# Reading an Antibody Interface: Proline-Rich Loops, Acidic Side Chains and One Arginine

This site poses a mixed chemical problem. Its loops are rich in proline, which offers flat nonpolar surface but little hydrogen bonding. Around them lie several acidic side chains, a lone arginine, and stretches of exposed backbone that can pair with a binder. An antibody here must match charge, fill shallow nonpolar patches and satisfy polar groups all at once.

The target is a DUF3105 domain-containing protein from Candidatus Rokubacteria bacterium. The binder is an antibody Fv, a heavy-chain and a light-chain variable domain, each numbered sequentially from its own first residue.

Target sequence: MSTRPPPCSATRRGGTWRRLVLAVVSLAALLPGLAHGQEGPGRRMPDRGGGHVPEGQPVPYPSYPPTSGPHWPRPAPWGVYDFEIAPEVYVHNLEHGGIVVLYHCPRPCPDLVEKLRRADATLPRSKYGHVKFLVTPVSILDHRLAFLAWTWIEELDDVDQGRLLRFYKAHVDRGPEDVP

Starting design: VH: QVQLTESGPGLVAPSQSLSITCTVSGFSLTDDNVHWVRQPPGKGLEWLVVIFWDDDKKYNSALKSRLSISKDNSKSQVFLKMNSLQTDDTAMYYCARFNDDFYWGQGTTLTVSS VL: DIELTQSPATLSVTPGDSVSLSCRASQSVYSYLHWYQQKSHESPRLLIKYASTLESGIPSRFSGSGSGTDFTLSINSVETEDFGMYFCQQNYQHPSTFGGGTKLEIK

The two are predicted to dock like this:
Amino acid sequence: MSTRPPPCSATRRGGTWRRLVLAVVSLAALLPGLAHGQEGPGRRMPDRGGGHVPEGQPVPYPSYPPTSGPHWPRPAPWGVYDFEIAPEVYVHNLEHGGIVVLYHCPRPCPDLVEKLRRADATLPRSKYGHVKFLVTPVSILDHRLAFLAWTWIEELDDVDQGRLLRFYKAHVDRGPEDVP
Amino acid sequence: QVQLTESGPGLVAPSQSLSITCTVSGFSLTDDNVHWVRQPPGKGLEWLVVIFWDDDKKYNSALKSRLSISKDNSKSQVFLKMNSLQTDDTAMYYCARFNDDFYWGQGTTLTVSS
Amino acid sequence: DIELTQSPATLSVTPGDSVSLSCRASQSVYSYLHWYQQKSHESPRLLIKYASTLESGIPSRFSGSGSGTDFTLSINSVETEDFGMYFCQQNYQHPSTFGGGTKLEIK
């Protein structure tokens, strides 16, 4: 069995609040090596296929973080986690068309986490009526943040709400499985 | 409420076989996996086997030649069998669900003694 | 197999002391590390799941931290009912494995 997310750490903030969208600065078009054609934000990654392996069987992904590949049979419920979810779990969420945000904070980073919780509360709903957004800390990452979608990655050193929204809109519901 | 309950023979002679049953309630065996774990008196916990919701299985490699596991989804029962029992198989035997909520049975004691 | 090494083997304390118990994994288990308390002749009692998530009904003086290979269970102001054995478990890779335990005993 794939690990399930923690019952008490996968939270959504109660109540509705909205952030007024501010100036969006697009950095992707100006940087060498960030040009990925015209399909959207982030960098395209090789498609390594899908398929299930049994829970408890690690997958030797050729690079970290993976954006596709074999995975455990059960994805995590959507939400913001305060513990590190294994790639074999969140690759399944990517297959379902979700957006996964990895963050790396060697020291506690409550402001960054709060920004991600606010994003979870304000991102648009998927075509299935819920937000397909999964956030997890990781112990190793080259940048402070990585936004993942099936075969896509965008790496950042600080939360940029406009870039997150753009990445989410471009990639949500666009995994190889059209499911909730 | 999720509940797991083990039942077994209690006392068995060496070289014979163990058969113990885990009866579950509060979830379907087609939705979750069931694990077996044992604990010899005064010692640590040793994982034995898991049977998956889709009937796939994974065994502790040190015991694989002596273990088998099966289930009956309609009766909500999981069956553990261990052959060629020795006195060091004396332990408390638990079935458990290690999902997002972790549930253990109360355990059943097996004593292997002549 | 992933080996879990718990230290110390025994911890002798006075009620009111704060303590930390260590569990180290031989390779990364991400946050798939769980903590149990076990008293004589009882089933293991889950305290902490996924490294840091407190189980419902467990007092807030218990907390967990860590990810990857190094994990800590902390007990703030030990109470007399806290004495007993403590085990860690990883459930990232099968076979699931358990630490050898730490005995928490009265000084």

Every structure and every binding effect below is computed, not measured, and may be mistaken.

In the starting model, the light chain covers target residues F83 to E88 with Y30, S31, Y32 and Y92, while its H94 reaches target E55 and G56. The heavy chain works around target R74: D32 forms a salt bridge with it and N99 a hydrogen bond, while N33 hydrogen-bonds to target E55. Each mutant below is compared with the incumbent, the best design so far.

## 1. Heavy-chain F52K

The mutation replaces an aromatic side chain in CDR-H2 with a lysine. It is predicted to destabilize the complex strongly, so the starting design remains the incumbent. F52 only grazes target E55, and the mutant's modelled pose is too uncertain to show what K52 does. A lysine near a glutamate might look attractive, so the old contact does not explain the loss.

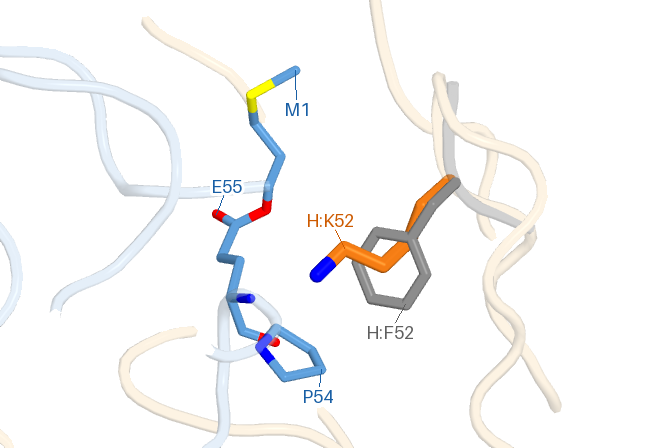
Heavy-chain F52K near target M1, P54 and E55, with the old side chain in gray, the new one in orange and the target residues in blue, laid onto the earlier pose. Each close-up shows one of several predicted models, with close polar atoms joined by dashes; the text counts only contacts that most of the models share.

## 2. Light-chain K49I and Y92W

One mutation puts isoleucine at framework position 49; the other exchanges tyrosine for tryptophan in CDR-L3. Together they are predicted to be strongly destabilizing, and the incumbent stays. K49 has no steady target contact. Y92 lies against target P58, W72, A86 and E88 and hydrogen-bonds to E88. Tryptophan keeps the aromatic surface but lacks tyrosine's hydroxyl, which may matter here. The pair was not separated, and the mutant's pose is unreliable.

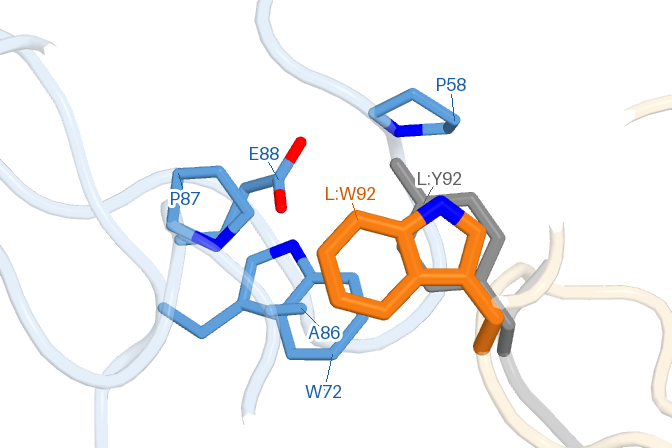
Light-chain Y92W beside target P58, W72, A86, P87 and E88, laid onto the earlier pose.

## 3. Heavy-chain D31G and N99D

D31 in CDR-H1 becomes glycine, and N99 in CDR-H3 becomes aspartate. A large destabilization is predicted for this mutant, which is set aside. In the incumbent, D31 makes no steady contact, while N99 hydrogen-bonds to target R74. An aspartate could in principle attract that arginine, so charge alone does not account for the result. With no dependable pose for the mutant, the contacts leave the cause open.

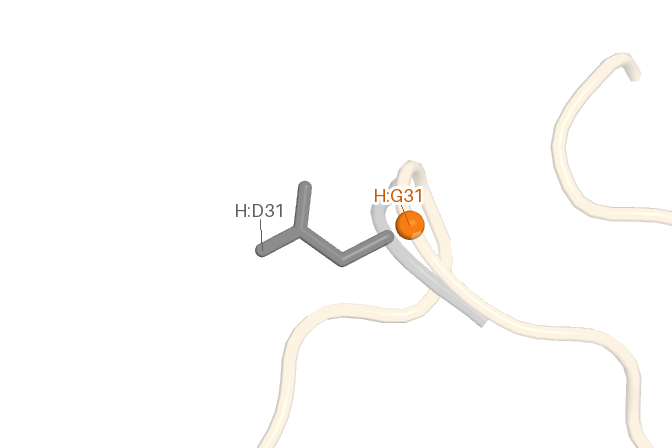
Heavy-chain D31G, laid onto the earlier pose, with no target residue close enough to be drawn.

## 4. Light-chain Y32F and Y50G

Y32F removes a hydroxyl in CDR-L1, and Y50G removes a whole aromatic side chain in CDR-L2. The complex is predicted to be much less stable with both, and the incumbent is kept. Y32 sits against target I85 and A86, and its side chain hydrogen-bonds to the backbone of A86; Y50 covers target F83. Phenylalanine cannot make that hydrogen bond and glycine offers almost no surface, so either loss could plausibly contribute. The new contacts cannot be read with confidence.

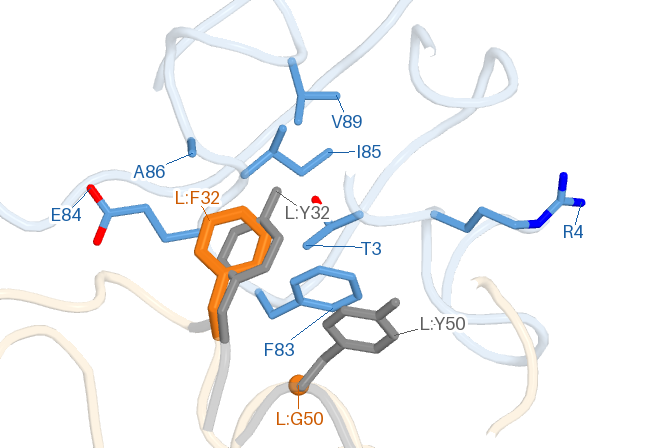
Light-chain Y32F and Y50G near target T3, R4, F83, E84, I85, A86 and V89, laid onto the earlier pose.

## 5. Light-chain Y30W

This single mutation enlarges an aromatic side chain in CDR-L1. It is predicted to destabilize the complex by a large margin, leaving the incumbent in place. Y30 rests on target E84, A86 and P87. Tryptophan is also aromatic, so aromaticity is evidently not enough; its greater bulk may fit poorly, although the uncertain pose cannot confirm this.

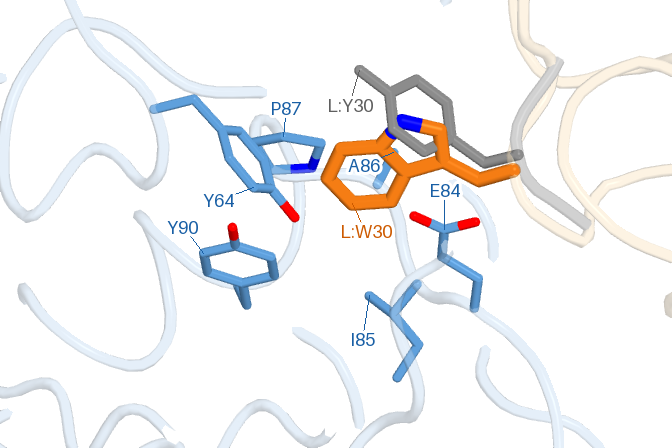
Light-chain Y30W near target Y64, E84, I85, A86, P87 and Y90, laid onto the earlier pose.

## 6. Heavy-chain D31T and light-chain Y92I

D31 becomes threonine while Y92 becomes isoleucine, an aliphatic side chain. The mutant is predicted to be strongly destabilized and is not carried forward. D31 still has no steady partner in the incumbent, whereas Y92 touches target P58, W72 and A86 and both touches and hydrogen-bonds to E88. Isoleucine has neither an aromatic ring nor a hydroxyl, a likely handicap at this spot. The two mutations remain unseparated, and the model gives no trustworthy new contacts.

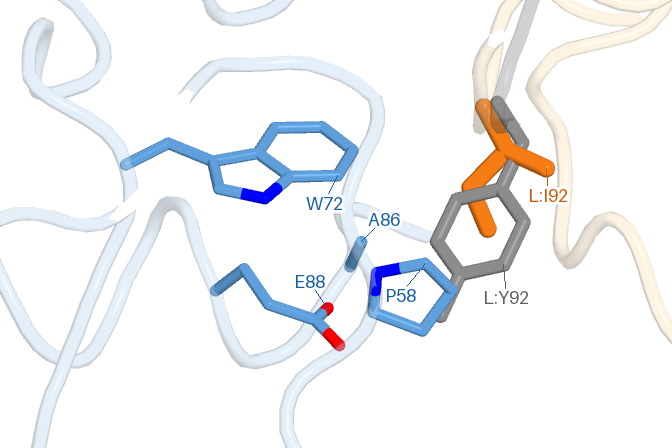
Light-chain Y92I beside target P58, W72, A86 and E88, laid onto the earlier pose.

## 7. Heavy-chain F52L

Position 52 in CDR-H2 is revisited, this time with leucine. The mutation is predicted to stabilize the complex, and the mutant becomes the new incumbent. F52 brushed target E55; L52 lightly touches target P54 instead. The binder shifts, and light-chain H94 loses its hydrogen bond to the backbone of E55. Leucine stays nonpolar, unlike lysine, which may suit the neighboring proline, but such slight contact cannot fully explain the gain.

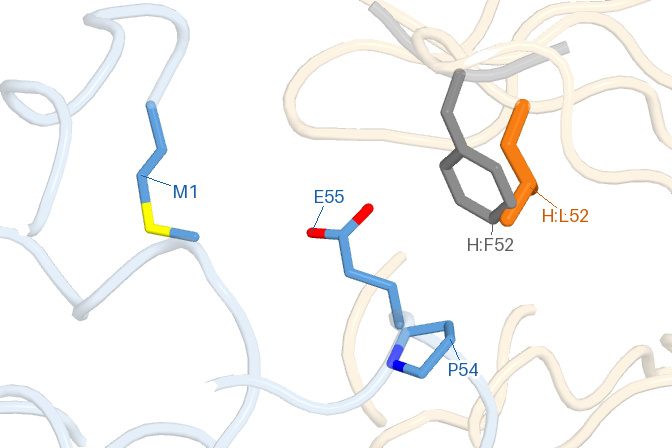
Heavy-chain F52L near target M1, P54 and E55.

## 8. Heavy-chain N33G and N99Y

N33 in CDR-H1 is cut back to glycine, and N99 in CDR-H3 grows into tyrosine. This pair is predicted to be stabilizing, and it is carried forward on top of F52L. In the shifted incumbent, N33 only skims target E55 and N99 only skims R74. G33 makes no steady contact, but Y99 now lies against target R4 and R74, and heavy-chain D56 settles against P54. Tyrosine's larger aromatic surface probably helps beside the arginine, though the share owed to each mutation is unknown.

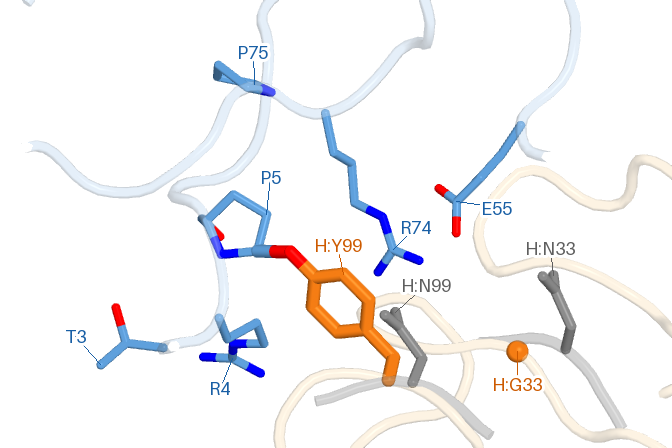
Heavy-chain N99Y and N33G near target T3, R4, P5, E55, R74 and P75.

## 9. Heavy-chain K58A and F102Y

K58A shortens a charged side chain in CDR-H2, and F102Y adds a hydroxyl in CDR-H3. With both in place the complex is predicted to be more stable, so this mutant becomes the incumbent. K58 had only a fleeting touch with target Q57, which A58 gives up; position 102 has no steady target contact before or after. The binder shifts again, but the contacts do not explain the improvement or divide it between the mutations.

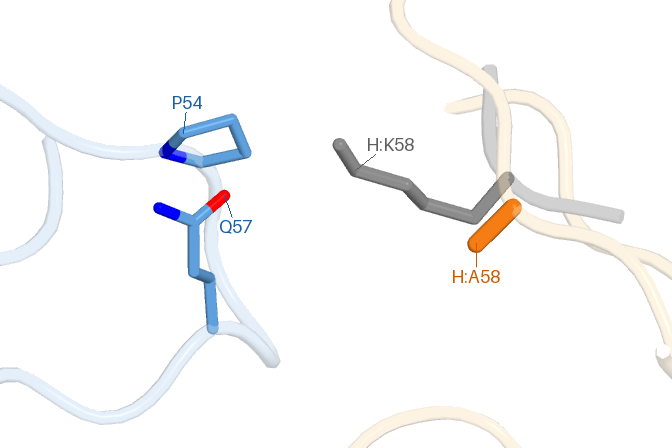
Heavy-chain K58A near target P54 and Q57.

## 10. Heavy-chain D31N and Y99W

D31 loses its charge, and Y99 becomes the larger tryptophan. The predicted effect is destabilizing, and the incumbent holds. Position 31 now does have a role: its backbone hydrogen-bonds to target R74, and N31 preserves that bond. W99 still lies against R74 and adds contact with target E55. More contact thus accompanies a worse prediction; the binder shifts, and nothing in the listed contacts explains why.

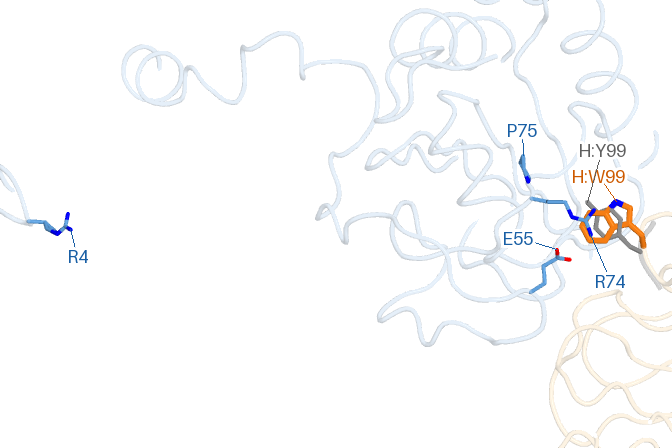
Heavy-chain Y99W near target R4, E55, R74 and P75.

## 11. Light-chain S31Y

A small serine in CDR-L1 is replaced by a bulky tyrosine. The mutation is predicted to destabilize the complex severely, and the incumbent is unchanged. S31 nestles against target F83 and E84, pairs backbone to backbone with E84, and hydrogen-bonds to E84's backbone through its side chain as well. A large ring probably crowds a place that suits a small polar residue, although the mutant's pose is not reliable.

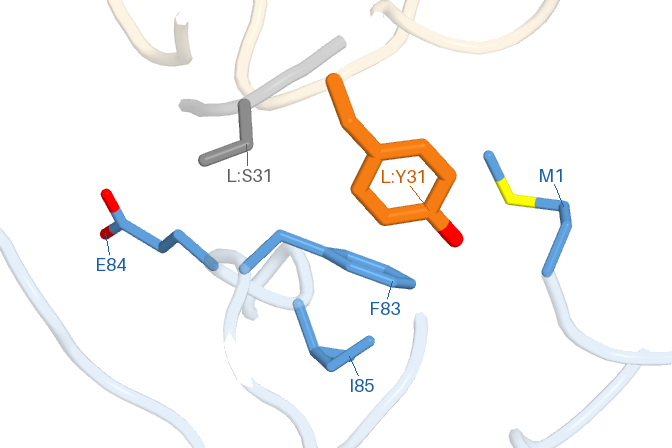
Light-chain S31Y near target M1, F83, E84 and I85.

## 12. Light-chain Y30R

Here the CDR-L1 tyrosine at position 30 gives way to a positively charged arginine. A strong destabilization is predicted, and the mutant is dropped. Y30 covers target E84, A86 and P87. Arginine might attract E84, but it lacks the aromatic ring that rests on the nonpolar A86 and P87, a plausible cost. The new side chain's own contacts cannot be trusted.

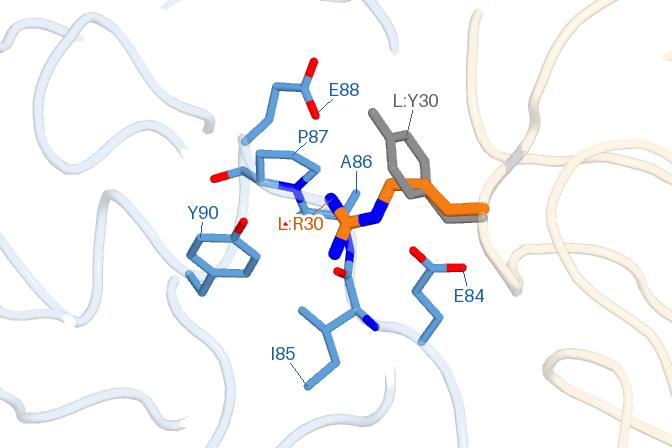
Light-chain Y30R near target E84, I85, A86, P87, E88 and Y90, laid onto the earlier pose.

## 13. Heavy-chain D32Y and light-chain Y30V

D32Y replaces an acid with an aromatic residue in CDR-H1, and Y30V trims the light-chain tyrosine to a small aliphatic one. The complex is predicted to be destabilized, and the incumbent survives. D32's salt bridge with target R74 is reduced to a slight touch by Y32, while V30 keeps E84 and A86 but loses P87. The binder shifts, and light-chain S31 loses F83 and its backbone pairing with E84, while light-chain Y32 loses I85. Losing the charge pair is a likely contributor, but Y30V may be another.

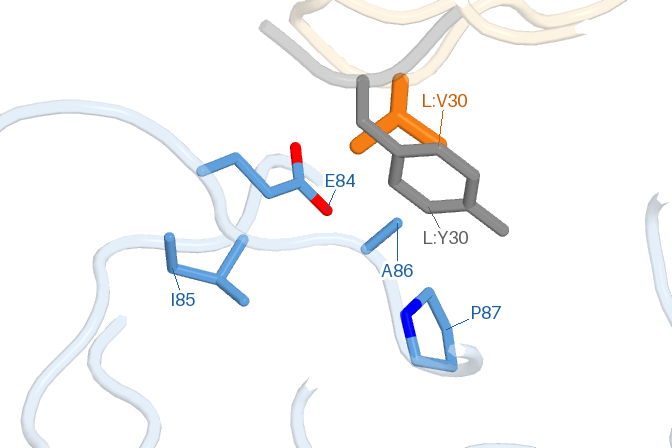
Light-chain Y30V near target E84, I85, A86 and P87.

## 14. Heavy-chain D32K and L52Q

An acid becomes a base in CDR-H1, and leucine becomes polar glutamine in CDR-H2. Together these are predicted to be strongly destabilizing, so neither is kept. K32 loses the salt bridge with target R74 and has no steady contact, as expected if two positive charges repel. Q52, like L52, barely meets target E55. The shift also costs light-chain S31 its backbone pairing with E84 and light-chain S67 its hydrogen bond to E84. The separate effect of L52Q is unknown.

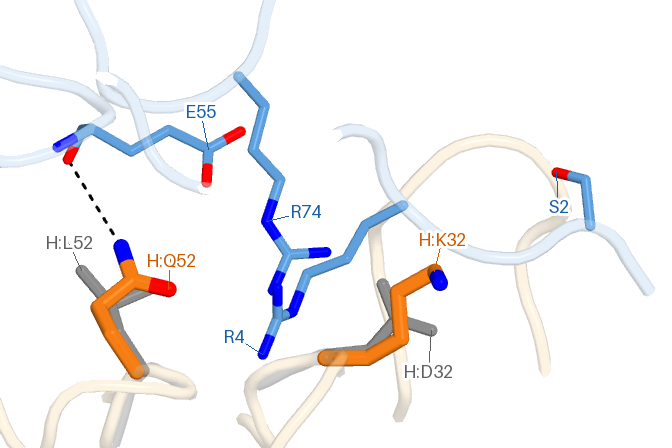
Heavy-chain D32K and L52Q near target S2, R4, E55 and R74.

## 15. Heavy-chain R97Y and light-chain Y92H

R97 in CDR-H3 becomes tyrosine, and light-chain Y92 becomes histidine. The prediction is a large destabilization, and the incumbent remains. R97 has no steady target contact, while Y92 still spans target P58, W72, A86 and E88, with its hydrogen bond to E88. Histidine is aromatic and polar but smaller, so it may cover this patch less well. The mutations were made together, and no reliable pose shows the replacements at work.

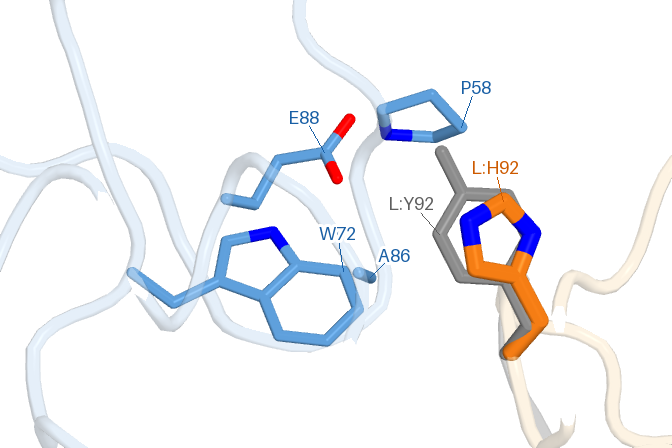
Light-chain Y92H beside target P58, W72, A86 and E88, laid onto the earlier pose.

## 16. Light-chain T53D

A neutral threonine in CDR-L2 becomes an aspartate. This lone mutation is predicted to destabilize the complex greatly, and it is rejected. T53 lightly touches target D82 and F83. Bringing a negative charge near D82 probably causes repulsion, though the mutant's pose is too unsure to show it.

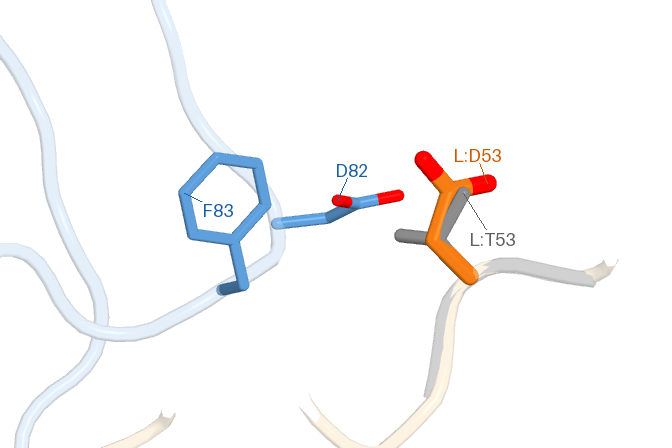
Light-chain T53D near target D82 and F83.

## 17. Heavy-chain D100E and D101F

D100E lengthens an acidic side chain in CDR-H3, and D101F swaps its neighbor for an aromatic one. The mutant is predicted to be far less stable, and the incumbent stands. Neither aspartate has a steady target contact. E100 gains a backbone pairing with target G129 and lies against H130, while F101 gains nothing steady. Meanwhile the binder shifts, and light-chain S31 loses F83 and its backbone pairing with E84. Those losses may outweigh the new contacts, but the two mutations cannot be told apart.

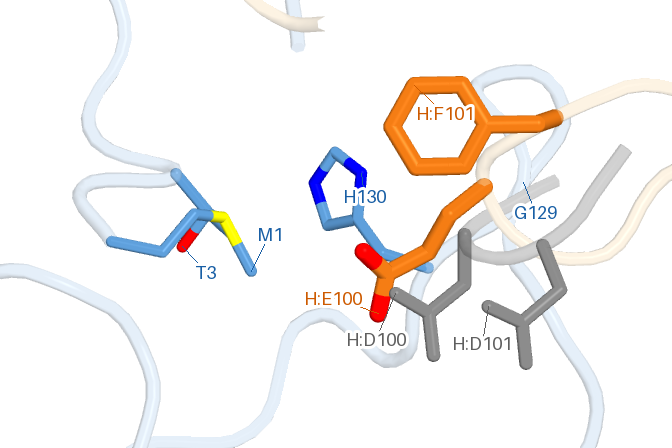
Heavy-chain D100E and D101F near target M1, T3, G129 and H130, with the old binder laid onto the new pose.

## The best design

The overall best is the mutant from trial 9, carrying heavy-chain F52L, N33G, N99Y, K58A and F102Y. It is predicted to be far more stable in complex than the starting design, and its modelled interface is confident. The light chain is unchanged.

Final design: VH: QVQLTESGPGLVAPSQSLSITCTVSGFSLTDDGVHWVRQPPGKGLEWLVVILWDDDKAYNSALKSRLSISKDNSKSQVFLKMNSLQTDDTAMYYCARFYDDYYWGQGTTLTVSS VL: DIELTQSPATLSVTPGDSVSLSCRASQSVYSYLHWYQQKSHESPRLLIKYASTLESGIPSRFSGSGSGTDFTLSINSVETEDFGMYFCQQNYQHPSTFGGGTKLEIK

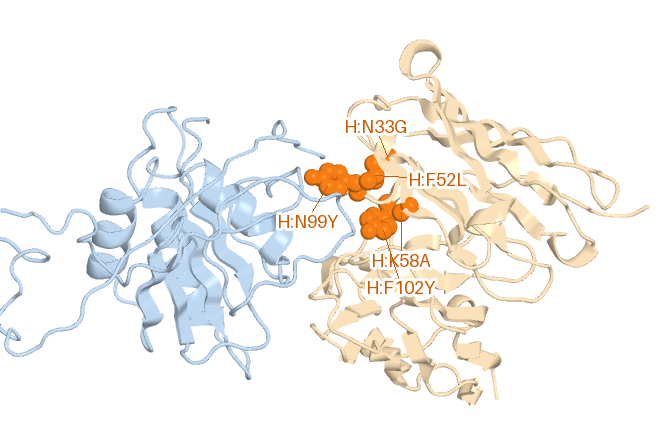
The whole final complex, with the target in pale blue, the binder in pale orange and the side chains that differ from the start as orange spheres.

## What this target wants from a binder

The predictions favor a light chain that keeps its grip on target F83 to E88. Position 30 prefers tyrosine: tryptophan and arginine each fail alone, and valine fails alongside another mutation. Position 31 wants a small polar serine rather than a bulky tyrosine. Position 92 appears to want tyrosine's combination of ring and hydroxyl, since tryptophan, isoleucine and histidine all accompany large losses, though never alone. Y32 and Y50 look worth keeping, but they were changed only together. Near target D82, a negative charge at position 53 should be avoided.

On the heavy chain, an acid at position 32 suits target R74; replacements there go with losses, always in company. Position 99 seems to favor tyrosine beside that arginine, while tryptophan and aspartate occur only in losing pairs. At position 52, leucine is favored over phenylalanine, and lysine is disfavored; glutamine is unresolved. Gains at positions 33, 58 and 102 came in pairs, so their individual value is uncertain. Finally, extra contacts are no guarantee: the predictions favor additions that leave the light chain's hold on E84 undisturbed.